Mutations in a minibinder against a MarR family regulator

A tyrosine, surrounded along its helix by leucines and charged residues, marked the middle of the site on the target, a MarR family EPS-associated transcriptional regulator from Alphaproteobacteria. All structures and mutation effects described here came from computer prediction, not measurement.

Target sequence: MASAGSKRKEDTRFRILRLLEDNPTMSQRELAEAVGISVGSAHYLLNALIQRGMVKLGNFSASEDKRRYAYVLTPKGLAEKAAITGRFLARKLEEYEALKAEIEALREEVGNSGMEQRQGANTEAPSSRVRAGR

Starting binder: GRRKRKREEEEEEEERAEELEKKIEKLIDVVTNVIDFLRKVRRRLRRYRRNGSISGDELEEDLRLVKEIEKDFYRKLDEVA

The predicted pose of the binder on its target:
């Protein structure tokens, strides 16, 4: 449980850090929508990043009259993003290879049983072992 | 002199690292799109296995496209390496 959930949380963290790098004034709701998670999850992940010193709340304002929050990546946050970048790609490549292998297996399975069934209908007697008169 | 030369070398190394990271991010986008497409192909194959009936032209076109995308992906991967 923790292994699969931990990798998915790291992937989500990477996507949030990537979005904030380009769009520091995105709201938690906008981040949640862009990543495809609940607003509550975005809230928890953002707070965790802030507590770890990877993101800070800044006053994104050219003047004191604009008291807006911006989620600004710190140098630690940029380093974390860079470290996840390589792992994220590695996981995606693994997923790609596994999916390729699964598709090839399905193609073989379909070719052996499905496509030829139209031509040799009911040639195989599935109850041959049962037909012993019982 | 010497301090300026070392500083220029550090700046060049930082630029290369930044370029590499951006290339890796582009690769992430490409492979993610390929994965999404392959999931659709897998769904069609599973449906065919279950039902024995598919849109044959769509499946064949998807499989052809997978091979083209795969070639393009590996070409881009070699460019980053």
């Amino acid at each position: 449980m923790a292994s699969a959930g931990s990798k998915r949380k790291e992937d989500t963290r990477f996507r949030i850090l990537r979005l904030l790098e380009d769009n520091p004034t995105m709201s938690q709701r906008e981040l949640a929508e862009a990543v495809g998670i609940s607003v509550g999850s975005a809230h928890y992940l953002l707070n965790a990043l802030i507590q770890r010193g990877m993101v800070k709340l800044g006053n994104f304002s050219a003047s004191e009259d604009k008291r807006r929050y911006a989620y600004v990546l710190t140098p630690k946050g940029l380093a974390e993003k860079a470290a996840i970048t390589g792992r994220f790609l590695a996981r995606k490549l693994e997923e790609y290879e596994a999916l390729k292998a699964e598709i090839e297996a399905l193609r073989e399975e379909v070719g052996n049983s499905g496509m030829e069934q139209r031509q040799g209908a009911n040639t195989e007697a599935p109850s041959s072992r049962v037909r012993a008169g019982r | 002199g010497r301090r300026k030369r070392k500083r220029e070398e550090e700046e060049e190394e930082e630029e290369r690292a930044e370029e590499l990271e951006k290339k890796i991010e582009k690769l992430i986008d490409v492979v993610t799109n390929v994965i999404d497409f392959l999931r659709k192909v897998r769904r069609r194959l599973r449906r065919y296995r279950r039902n024995g009936s598919i849109s044959g032209d769509e499946l064949e076109e998807d499989l052809r496209l997978v091979k083209e995308i795969e070639k393009d992906f590996y070409r881009k991967l070699d460019e980053v390496a």

The 81-residue binder laid its first helix along the site, with support from its second. That tyrosine, target Tyr96, contacted binder Val31, Val34, Ile35, Leu38 and Phe73. Each trial mutated the template, the best binder so far, which was initially the starting design.

In the first trial, Glu25Asp + Leu38Gly + Arg39His reduced predicted affinity. Asp25 kept a salt bridge to target Arg18 but lost the one to Lys81. Gly38 gave up packing against target Tyr96, Leu99 and Ile103, and His39 lost the bridge to Glu95. Any of these losses could have been responsible.

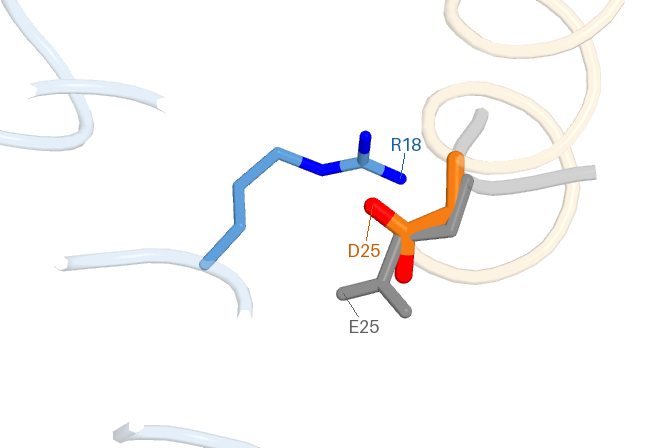
Glu25Asp near target Arg18, with the old side chain in gray (overlaid on the new pose), the new one in orange and the target in blue. Here and below, any dashes link polar atoms that lie close in one sampled model; the discussion ignores those that don't recur across predictions.

With Ile24Phe + Glu25Val + Arg42Tyr, computed binding went down sharply. Both aromatic rings reached additional target residues, but Val25 lost the salt bridges to target Arg18 and Lys81, and Tyr42 the one to Glu102. Extra packing apparently did not replace the charge pairs.

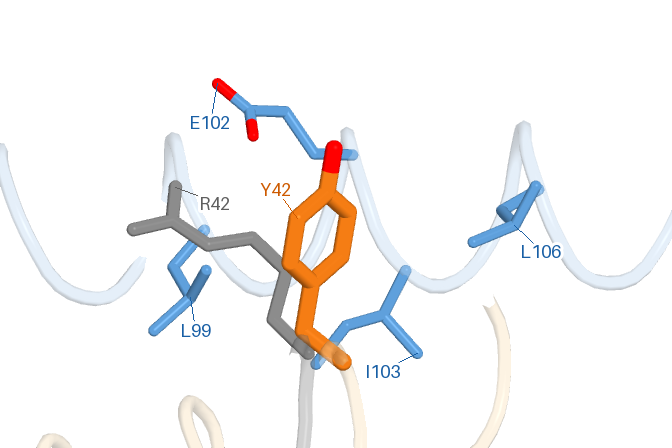
Arg42Tyr with target Leu99, Glu102, Ile103 and Leu106.

Glu21Phe left predicted affinity essentially unchanged and was not kept. The ring lay against target Ala82 and Thr85, perhaps compensating for the lost salt bridge to Lys81.

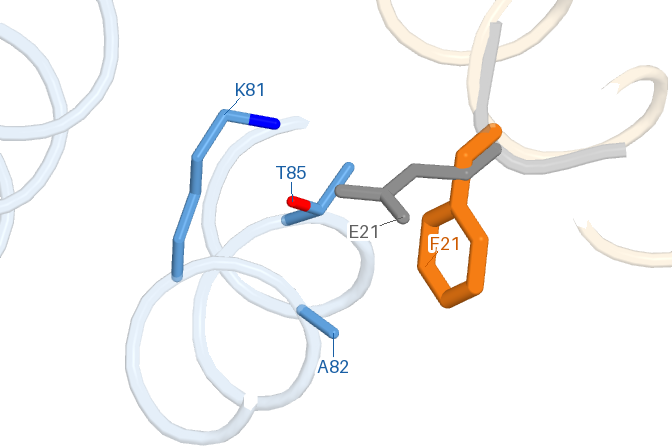
Glu21Phe with target Lys81, Ala82 and Thr85.

Leu63Ala was predicted to destabilize the complex greatly. The second-helix leucine had packed against target Arg107, which alanine hardly reached. Distant contacts of binder Ile24 and Val31 also disappeared, suggesting that Leu63 helped seat the whole binder.

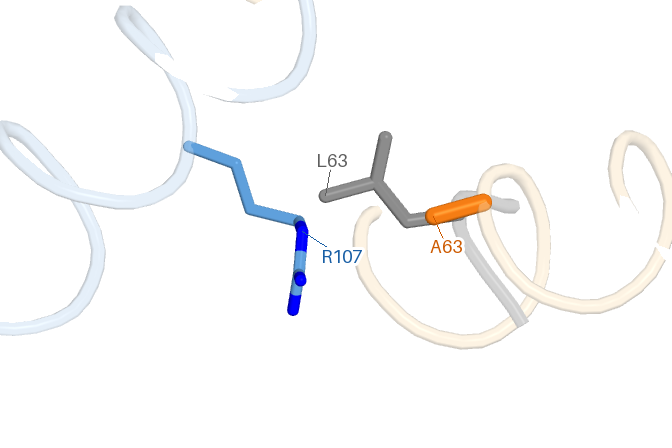
Leu63Ala near target Arg107, with the old binder overlaid on the new pose.

Gly56Arg was expected to enhance affinity and entered the template. The glycine, on the second helix, had no steady target contact, and arginine only grazed target Gly111. Far away, binder Glu21 gained a hydrogen bond to target Thr85. These contacts did not clearly explain the gain, although replacing glycine can steady a helix.

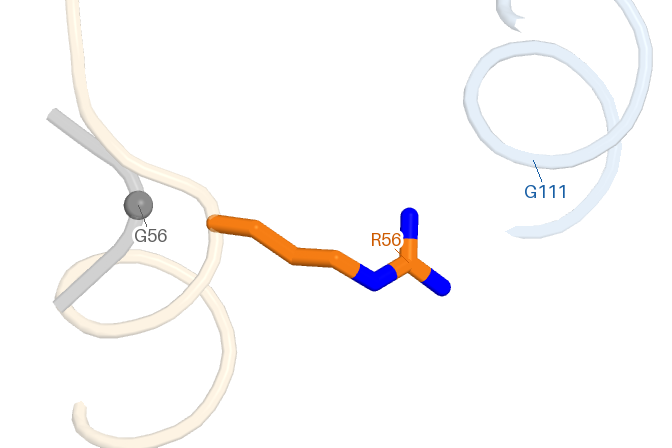
Gly56Arg near target Gly111.

Leu38Tyr caused a large drop in computed binding. Tyrosine contacted the same target residues as leucine (Tyr96, Leu99 and Ile103), but binder Glu21 lost hold of target Ala82 and Thr85. The bulkier ring may have shifted the helix.

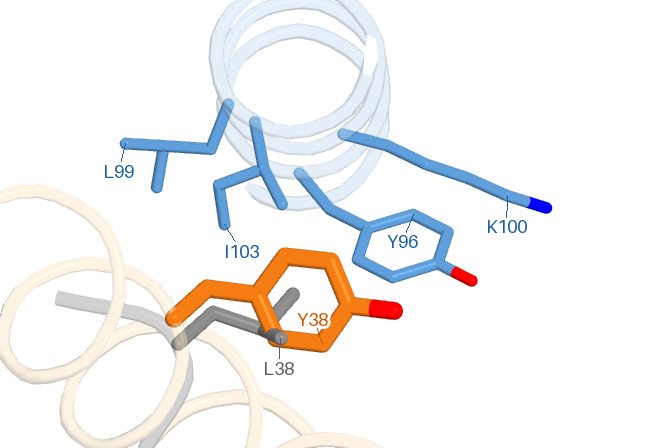
Leu38Tyr with target Tyr96, Leu99, Lys100 and Ile103.

Predicted affinity fell with Thr32Leu. Where threonine had only brushed target Lys92, leucine packed against it and Phe88. However, binder Glu21 lost contacts with target Lys81, Ala82 and Thr85, so the local gain possibly came at a cost further along the helix.

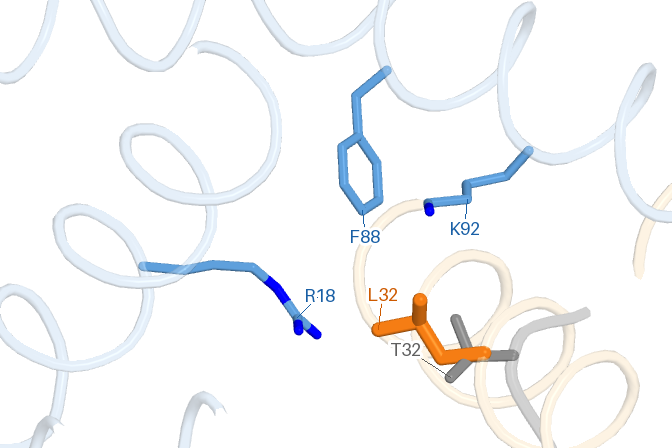
Thr32Leu with target Arg18, Phe88 and Lys92.

Ile28Val was expected to reduce affinity substantially. Valine still touched target Phe14, Phe88 and Leu89, while binder Glu21 came away from target Ala82 and Thr85. Being one carbon smaller, valine probably filled this hydrophobic patch less well.

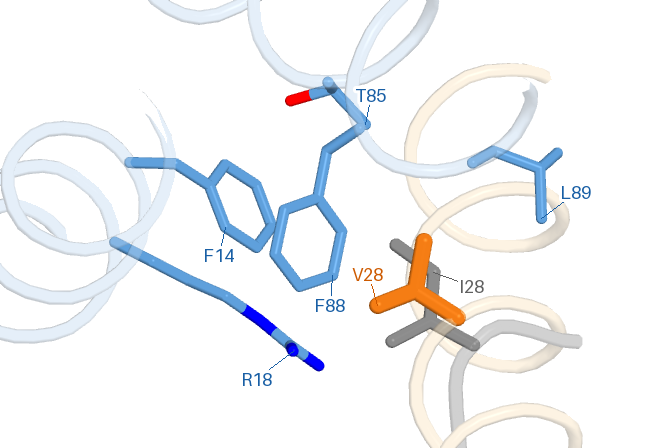
Ile28Val with target Phe14, Arg18, Thr85, Phe88 and Leu89, with the old binder overlaid on the new pose.

Leu63Arg was predicted to destabilize the complex. It replaced packing against target Arg107 with a nearby, presumably repulsive, positive charge. Together with the alanine result, this suggested a need for a sizeable nonpolar side chain here.

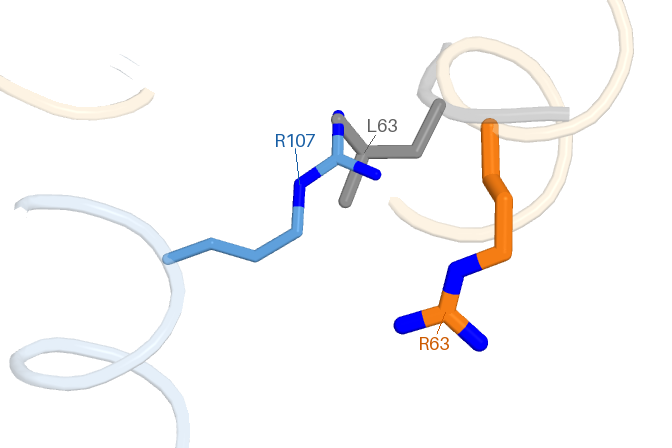
Leu63Arg near target Arg107, with the old binder overlaid on the new pose.

Computed binding went up with Glu21Thr + Val34Leu + Ile54Leu, and all three joined Gly56Arg in the template. Thr21 still packed against target Ala82 and Thr85, without glutamate's salt bridge or hydrogen bond. Leu34 retained the contact with target Tyr96, and Leu54, in the loop, had no lasting target contact, like the isoleucine before it. Binder Arg42 and Phe73 newly reached target Ile103 and Leu89, respectively. The fit may have tightened, but no single mutation could be credited.

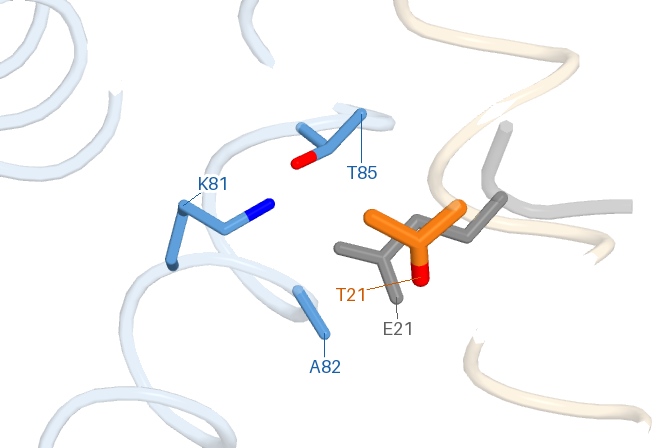
Glu21Thr with target Lys81, Ala82 and Thr85.

Ile24Met lowered the expected affinity. Methionine touched target Thr85 but no longer Leu89, which also lost its contact with binder Phe73. Branched isoleucine seemed to support this cluster better than a flexible chain.

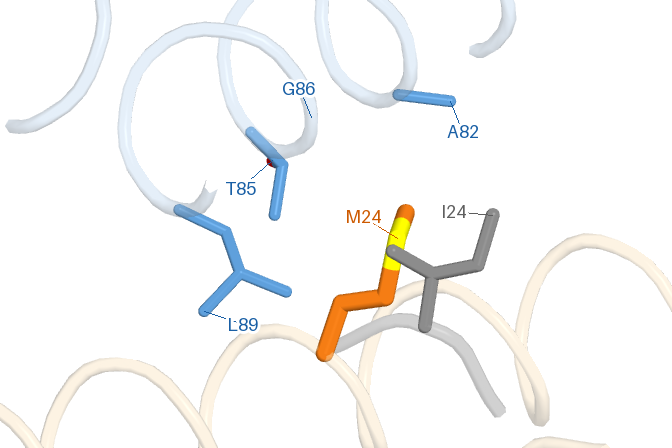
Ile24Met with target Ala82, Thr85, Gly86 and Leu89.

For Ile28Val + Arg46Gln + Tyr74His, computed binding went down. Val28 lost target Phe14, Gln46 traded a salt bridge with target Glu102 for packing on Leu106, and His74 gave up an already marginal contact. Ile28Val had been unfavorable alone on the previous template and plausibly contributed again.

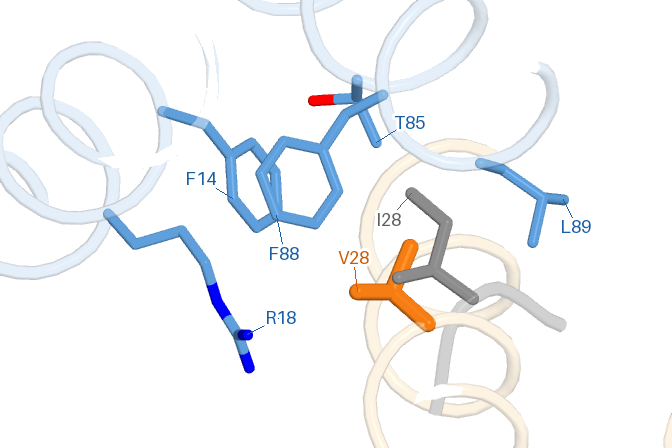
Ile28Val with target Phe14, Arg18, Thr85, Phe88 and Leu89.

Ile24Met + Leu38Pro + Leu59Arg was predicted to destabilize the complex severely, and no reliable binding arrangement emerged. Proline probably disrupted the first helix where Leu38 had met target Tyr96, Leu99 and Ile103. Met24 had already fared poorly alone, and Arg59 added positive charge at a position that had skimmed target Arg107.

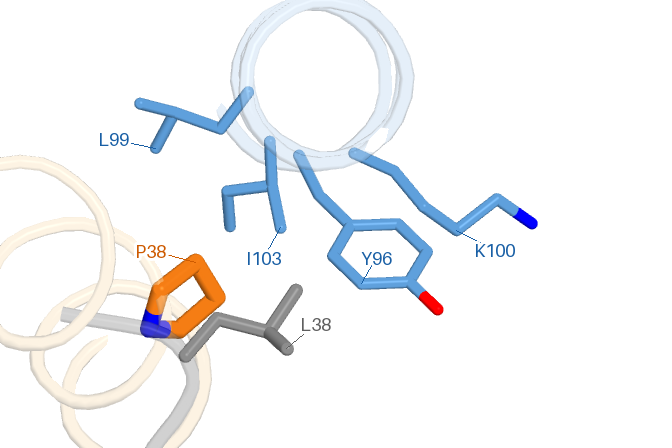
Leu38Pro with target Tyr96, Leu99, Lys100 and Ile103.

Ile28Tyr greatly reduced predicted affinity. The ring kept target Phe88 and reached Lys92 but lost Phe14 and Leu89, while binder Thr21 lost its packing. Tyrosine appeared too large for the space isoleucine had occupied.

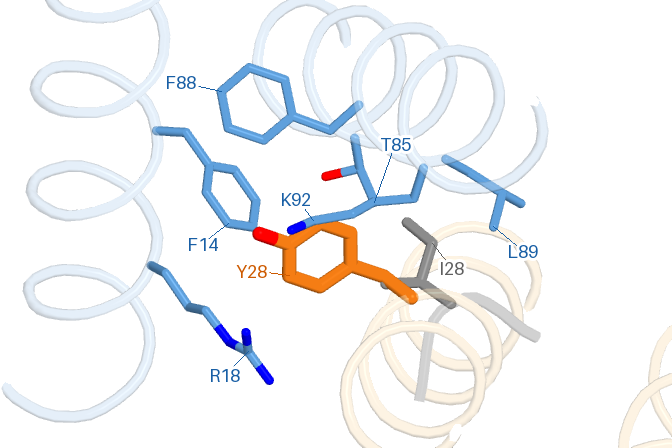
Ile28Tyr with target Phe14, Arg18, Thr85, Phe88, Leu89 and Lys92.

Ile28Ser + Arg39Ile + Arg49Asn was also expected to reduce affinity. Small, polar Ser28 lost target Phe14, and removing the arginines broke salt bridges to target Glu95 and Glu109. The hydrophobic and electrostatic losses could not be separated.

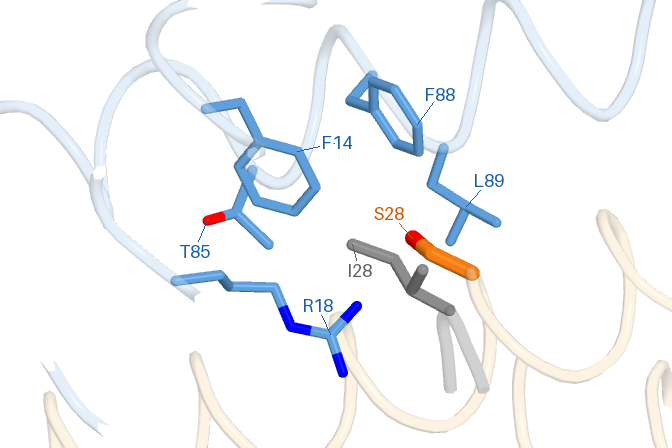
Ile28Ser with target Phe14, Arg18, Thr85, Phe88 and Leu89.

Computed binding dropped steeply with Ile24Val + Glu25Leu + Glu70Val. The shorter Val24 missed target Leu89, and Leu25 could not pair with target Arg18 or Lys81. Val70, on the second helix, lost a hydrogen bond to target Tyr96 and a salt bridge to Lys100. Both helices thus gave up polar anchors, a likely cost.

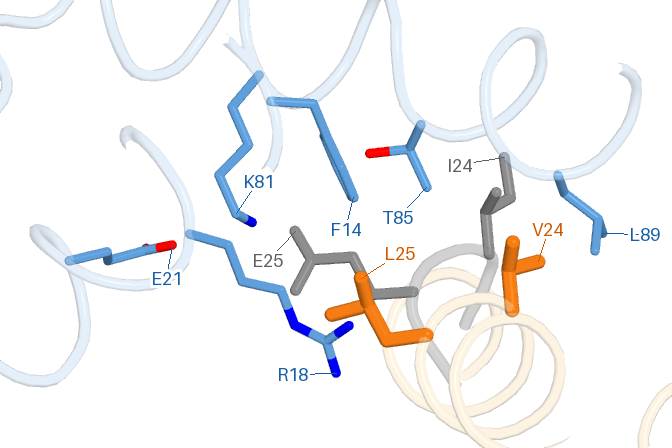
Glu25Leu and Ile24Val with target Phe14, Arg18, Glu21, Lys81, Thr85 and Leu89.

Ile28Trp + Leu34Ile + Ile35Leu was predicted to be strongly destabilizing, leaving the binder without a dependable placement. The two isomer swaps altered side chains that had flanked target Tyr96. Given the Ile28Tyr result, crowding by tryptophan at target Phe14, Phe88 and Leu89 was a plausible but unisolated cause.

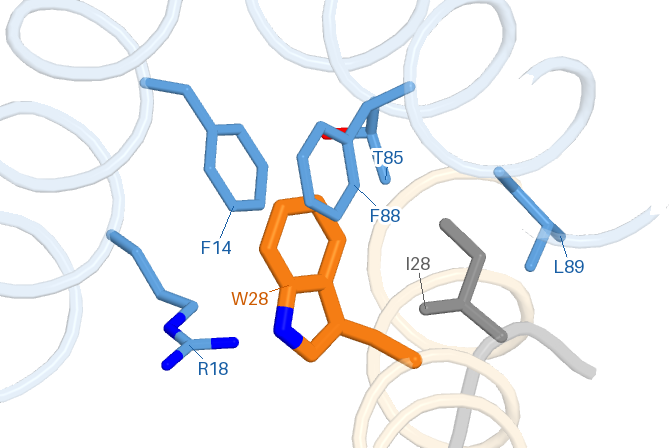
Ile28Trp with target Phe14, Arg18, Thr85, Phe88 and Leu89.

Glu25Leu alone reduced predicted affinity. Leucine packed against target Phe14, Arg18 and Thr85 but lost both salt bridges and the backbone hydrogen bond involving Arg18, suggesting that this position needed its charge. The drop was smaller than with Ile24Val and Glu70Val included, implying that one or both had added a penalty.

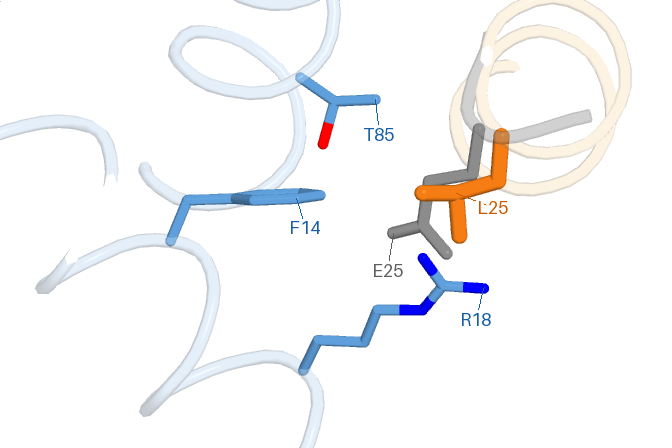
Glu25Leu with target Phe14, Arg18 and Thr85, with the old binder overlaid on the new pose.

The best design carried Glu21Thr + Val34Leu + Ile54Leu + Gly56Arg. Its computed binding was far above that of the start, and its interface was modelled with confidence.

Final binder: GRRKRKREEEEEEEERAEELTKKIEKLIDVVTNLIDFLRKVRRRLRRYRRNGSLSRDELEEDLRLVKEIEKDFYRKLDEVA

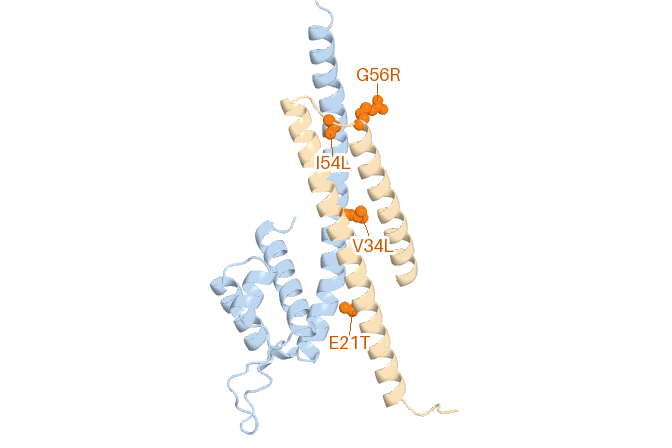
The final complex, with the target in pale blue, the binder in pale orange and side chains that differ from the start as orange spheres.

Overall, the predictions favored a stripe of closely fitted aliphatic side chains on the binder. Ile28 on target Phe14, Phe88 and Leu89 was sensitive to both shrinking and enlargement. Also preferred were Ile24 on target Thr85 and Leu89, Leu38 on target Tyr96, Leu99 and Ile103, and Leu63 on target Arg107. Binder Val31, Leu34 and Ile35 completed the packing around target Tyr96.

Complementary charges bordered this stripe. The clearest preference was for binder Glu25 facing target Arg18 and Lys81. Binder Arg39, Arg42, Arg46 and Arg49, facing target Glu95, Glu102 and Glu109, and binder Glu70, facing target Lys100, were changed only in combinations, all unfavorable. Binder position 21 tolerated uncharged residues, and arginine was favored over glycine at 56. The predictions argued against aromatic bulk or smaller residues at 28 and 38, proline in the contact helix, positive charge beside target Arg107, and trading the Glu25 salt bridges for hydrophobic contact.